A phenylalanine on a strand of the target lay amid the binding site, with side chains from different binder helices gathered around it. The target was a putative sensory transduction regulator from Corynebacterium, and its partner an 84-residue minibinder. All structures and binding outcomes here were computed, not measured.

Target sequence: MEFPRLTEEHLLKALSKLGVAAGPDEDGVLGAAFPNAVAQFFLDENFLTVHTVWTGAVAPERQEDVLELINTLNRQIPTGKVTPIVVEETPTIDVREHFFAAHGLSEYQLCVLLDAYFQTAFMVLDEFEQRGIAQNAQV

Starting binder: RSEKAEEFLEAFLAFFNKRFGTNGNLDDLDEEVKNPLLIAAFTFMFGVLMYNDDPEDEDVKFVKEQIKSFGFDTLEEFADDFFS

That phenylalanine was target F100. The binder's second helix ran across it and the neighbouring strand residues, the fourth helix met it alongside target H103, and the first helix lay against target residues R75 to P78. Each trial edited the best binder so far, the incumbent, and was compared with it.

The first trial, F20I, was predicted to be strongly detrimental to binding. In the binder's first helix, F20 had rested against target Q76, I77 and P78, but with isoleucine there the complex could not be modelled confidently. A shorter, branched side chain probably could not cover this patch as the ring had.

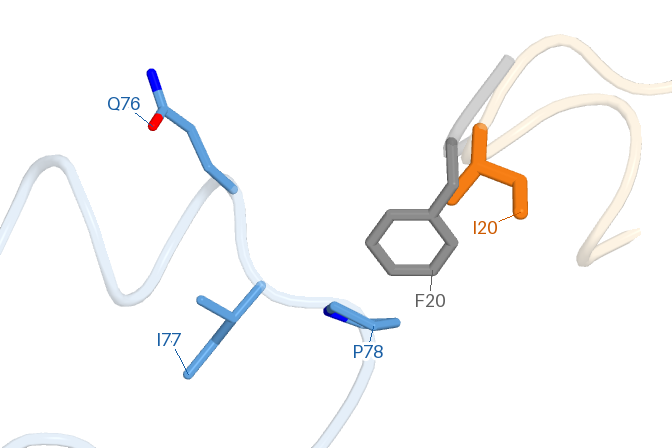
F20I beside target Q76, I77 and P78, with the old side chain gray, the new one orange and target residues blue. These views use one predicted model apiece and draw its polar contacts as dashes; some don't hold up in repeat predictions, and the text doesn't count them.

Scoring E32K+F83L suggested much poorer binding. Binder E32, in the second helix, had only grazed target Y108, whereas F83, in the fourth, had nestled against target M1, F100 and H103. The variant had no reliable placement. Loss of the aromatic ring seemed the likelier cause, though this trial could not separate it from the charge reversal.

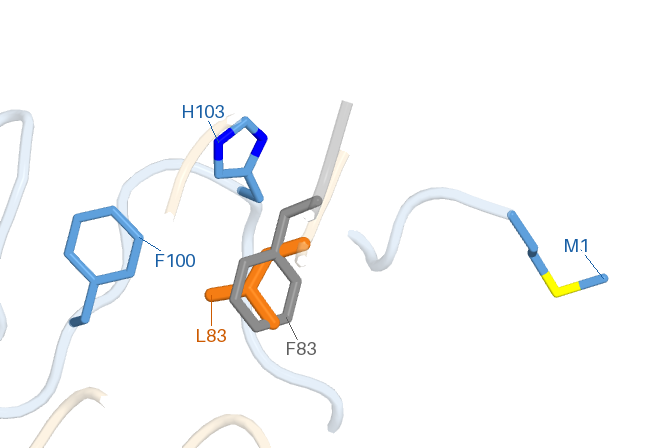
F83L with target M1, F100 and H103.

With R19A+I39Y, predicted affinity fell far below the incumbent's. Binder R19 had reached from the first helix to hydrogen-bond with the backbone of target R75, while I39, in the second, had fitted against target L105 and L113. No convincing complex emerged. Alanine cannot make that bond, and tyrosine may have crowded the leucines, so either edit could have been responsible.

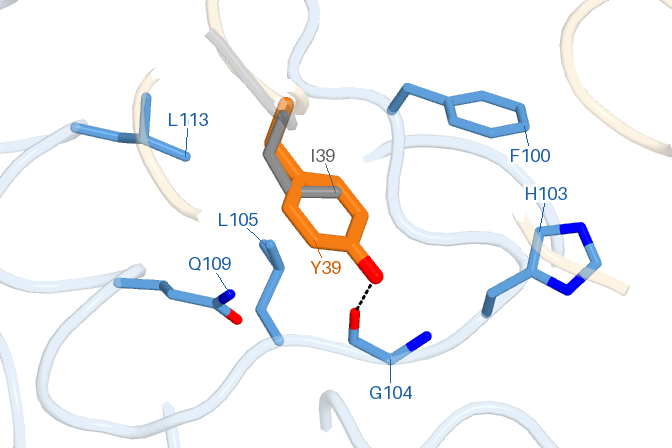
I39Y among target F100, H103, G104, L105, Q109 and L113.

For binding to the target, M50H was computed to be highly detrimental. Binder M50, in the second helix, had lain against target F47 and H98, and the variant's bound position was uncertain. Flexible, nonpolar methionine can mould itself to aromatic rings, which a stiffer, more polar histidine presumably did less well.

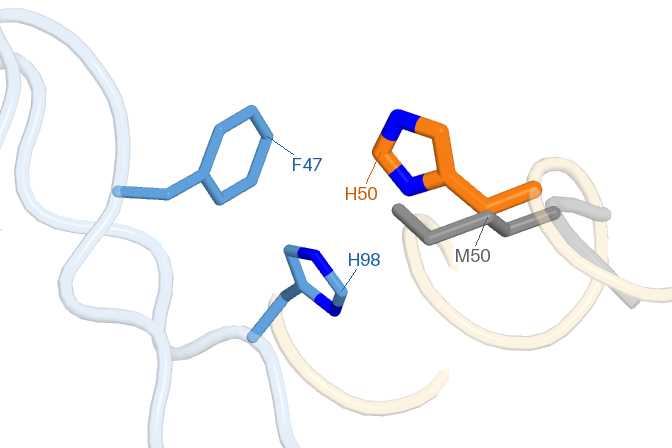
M50H next to target F47 and H98.

Scoring L38P pointed to much better binding, and this variant became the incumbent. Binder L38 had merely brushed target M1, whereas proline settled against it. Nearby in the second helix, the backbone of binder E32 gained a hydrogen bond to target Y108, and binder N35 bonded to target Q109 through both backbone and side chain. Packing was lost between binder N35 and target F3, and between binder P36 and target Y108. Proline usually disrupts helices, but here it may have reshaped the early part of one to suit the target.

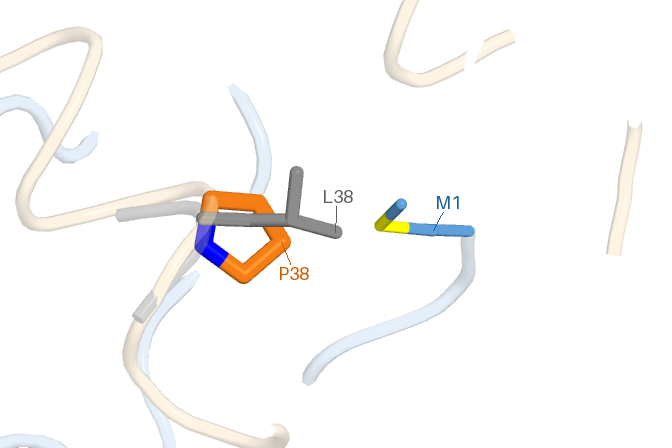
L38P beside target M1.

The variant T43I+F83Y had sharply lower predicted affinity than the new incumbent. In the second helix, binder T43 had touched target E97 and F99 and hydrogen-bonded to the backbone of F100. Binder F83 had sat among target M1, F3, F100 and H103. Isoleucine removed a bonding hydroxyl, while tyrosine added a hydroxyl in largely nonpolar surroundings. Either might explain why no dependable complex was obtained.

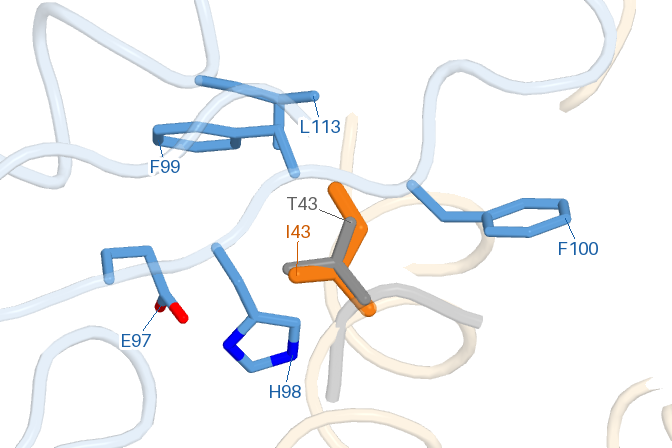
T43I with target E97, H98, F99, F100 and L113.

I39M was predicted to be detrimental to binding. The binder's isoleucine had engaged target F3, L105 and L113, but methionine kept only L105, and binder P38 and F82 also lost their packing against target M1. Since tyrosine had fared badly here too, albeit in a pair, the site seemed to prefer a compact, branched shape.

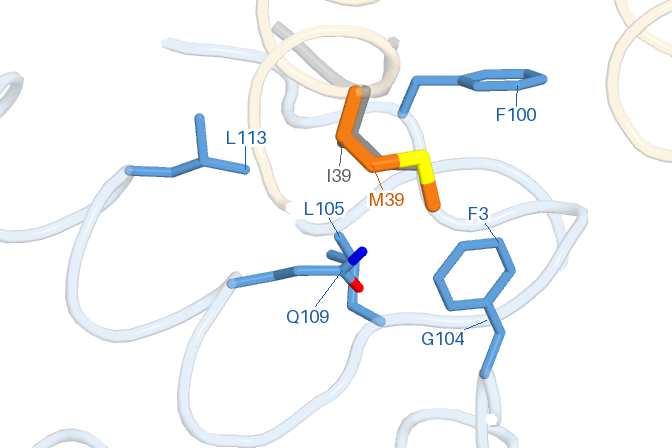
I39M among target F3, F100, G104, L105, Q109 and L113.

Scoring E32R suggested essentially unchanged binding, so the incumbent stayed. Like glutamate, the binder's arginine leaned on target Y108 and hydrogen-bonded to it through the backbone, an interaction that needs no particular side chain. This tolerance of positive charge cast further suspicion on F83L in the earlier pair, without proving the case.

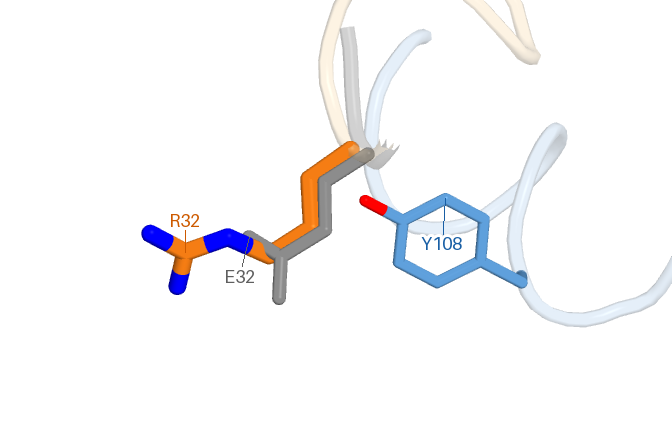
E32R beside target Y108.

With F44V on the binder, computed affinity dropped steeply. In the second helix, F44 had only skimmed target P78, and valine made similarly faint contact with P78 and T79. The losses came elsewhere, as binder P36, P38 and I39 stopped packing against target Q109, M1 and F3, respectively. Valine is small and branches close to the backbone, which suits helices poorly, so it may have unsettled the helix carrying those residues.

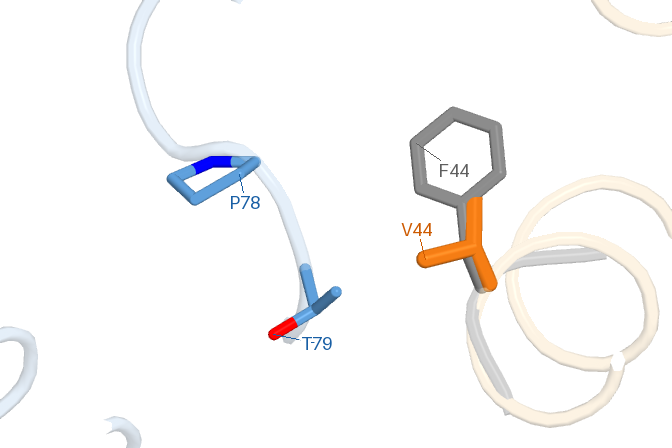
F44V near target P78 and T79.

For binding to the target, R1M+P36T was predicted to be beneficial, and both edits joined L38P in the incumbent. At the binder's N-terminus, arginine had grazed target M1, while its replacement made no lasting contact. In the second helix, binder T36 kept proline's contacts with target Q109 and L113 but not V112. Binder N35 regained target F3 yet lost its side-chain bond to Q109. Also gone were binder E32's bond to target Y108 and binder F83's contact with target F3. These contacts did not explain the gain, and neither edit was tested alone.

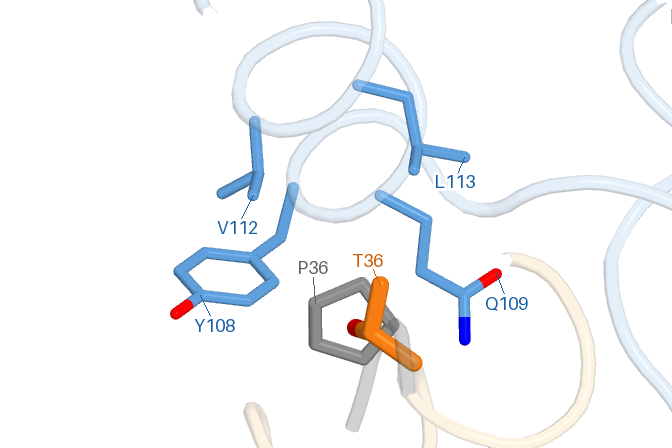
P36T with target Y108, Q109, V112 and L113.

Scoring D80H indicated about the same binding, and the edit was not kept. Binder D80, in the fourth helix, had hydrogen-bonded to target H103, which the new histidine hardly reached. The bond apparently contributed little, perhaps because water could satisfy both partners about as well.

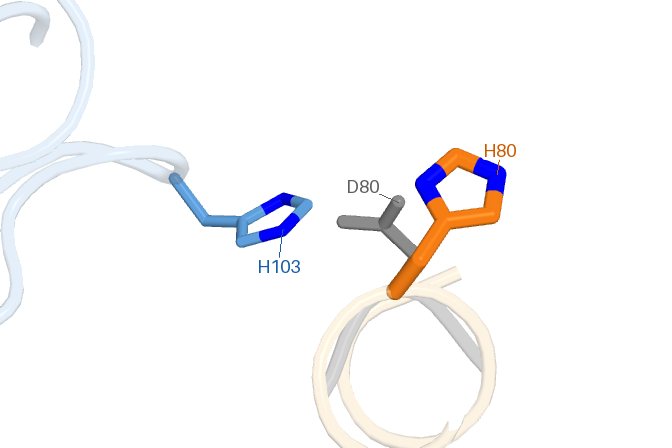
D80H beside target H103.

The variant A79N had lower predicted affinity than the incumbent. Both alanine and asparagine, in the binder's fourth helix, pressed against target F100, so the contacts alone did not account for the decline. A larger, polar amide may have been costly to bury beside the ring.

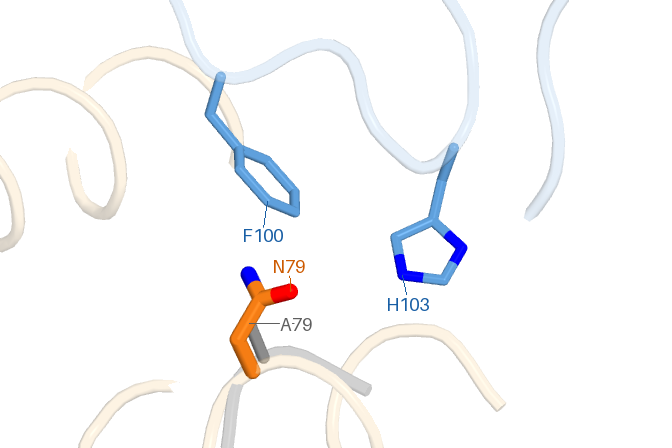
A79N with target F100 and H103.

F44L was modelled as neutral for binding, leaving the incumbent in place. The binder's leucine touched target P78 as lightly as phenylalanine had. Set beside the valine result, this suggested that position 44 needed enough nonpolar bulk or a helix-friendly shape, but not an aromatic ring.

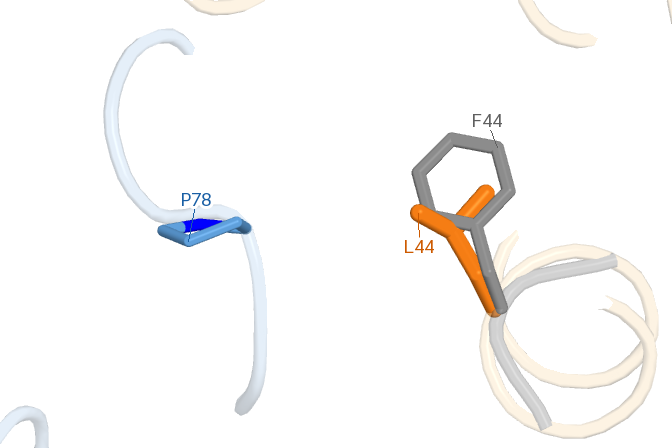
F44L near target P78.

Scoring T43P suggested far poorer binding. Binder T43 had lain against target E97 and F99 while bonding to the backbone of F100, and the proline variant could not be placed with confidence. Proline lacks the hydroxyl and may also have kinked the helix. The earlier isoleucine variant lacked that group as well, consistent with an important hydrogen bond.

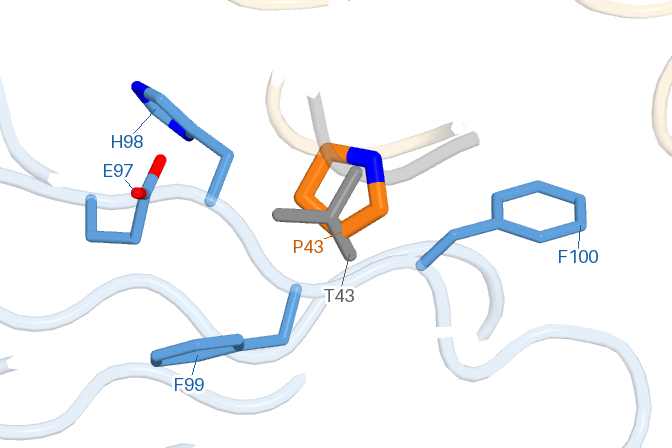
T43P alongside target E97, H98, F99 and F100.

With G24I, predicted affinity roughly matched the incumbent's, and glycine was retained. This position lay in a binder loop, where neither residue made persistent contact with the target. The loop apparently had room for a larger side chain but gained nothing from it.

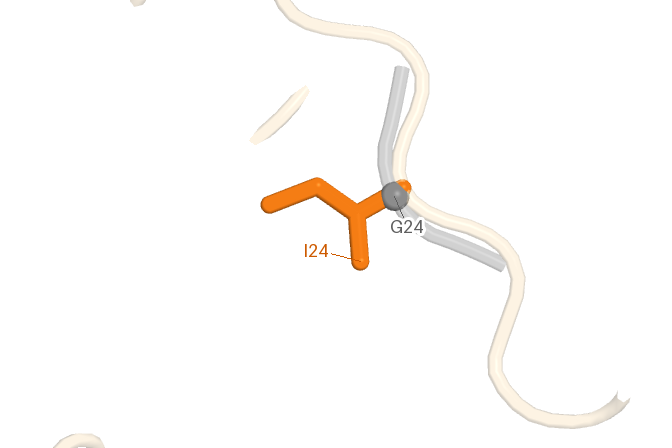
G24I, with no target residue close enough to be drawn.

F42D+A79P was predicted to be severely detrimental to binding. Binder F42 and A79 had both met target F100, from the second and fourth helices, and the variant gave no trustworthy bound arrangement. Aspartate put a charge where a ring had been, and proline could have distorted the fourth helix, but their effects could not be separated.

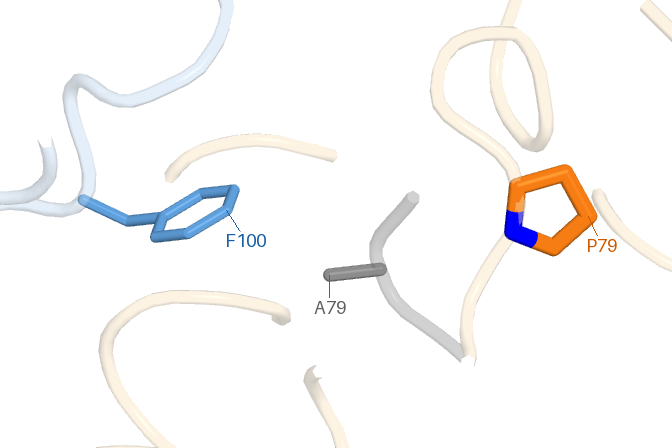
A79P beside target F100, with the variant laid onto the earlier design's pose.

The best design overall carried R1M+P36T+L38P. It was predicted to bind far better than the starting binder, and its interface was modelled with confidence.

Final binder: MSEKAEEFLEAFLAFFNKRFGTNGNLDDLDEEVKNTLPIAAFTFMFGVLMYNDDPEDEDVKFVKEQIKSFGFDTLEEFADDFFS

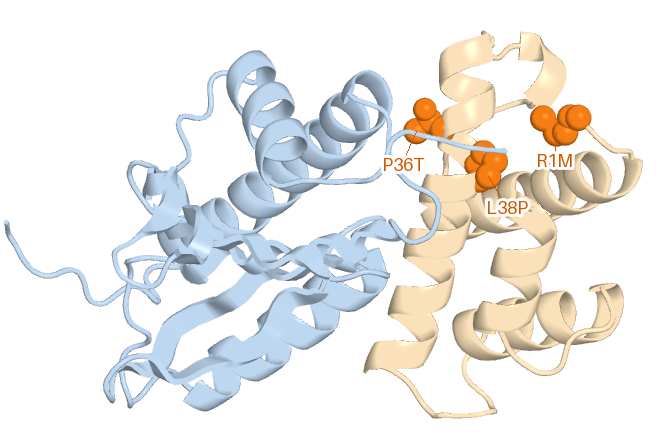
The whole final complex, with the target pale blue, the binder pale orange and side chains that differ from the start as orange spheres.

Taken together, the predictions favored a largely nonpolar interface built on the binder's second helix. They preferred branched I39 against target F3, L105 and L113, the hydroxyl of T43 at the backbone of target F100, and flexible M50 against target F47 and H98. From the first helix they favored aromatic F20 over target Q76 to P78. Around target F100 they favored a small A79 and, on the evidence of paired edits only, the rings of F42 and F83. Binder F16, F46 and Y51 also lined the interface but went untested.

Early in the binder's second helix, the predictions favored proline at 38, and threonine at 36 when accompanied by methionine at 1. Position 44 accepted phenylalanine or leucine, while 24, 32 and 80 tolerated the single edits tried. The changes to avoid, by these predictions, were polar replacements against the target's aromatic rings, isoleucine at binder position 20, longer or bulkier side chains at 39, valine at 44 and loss of the threonine at 43.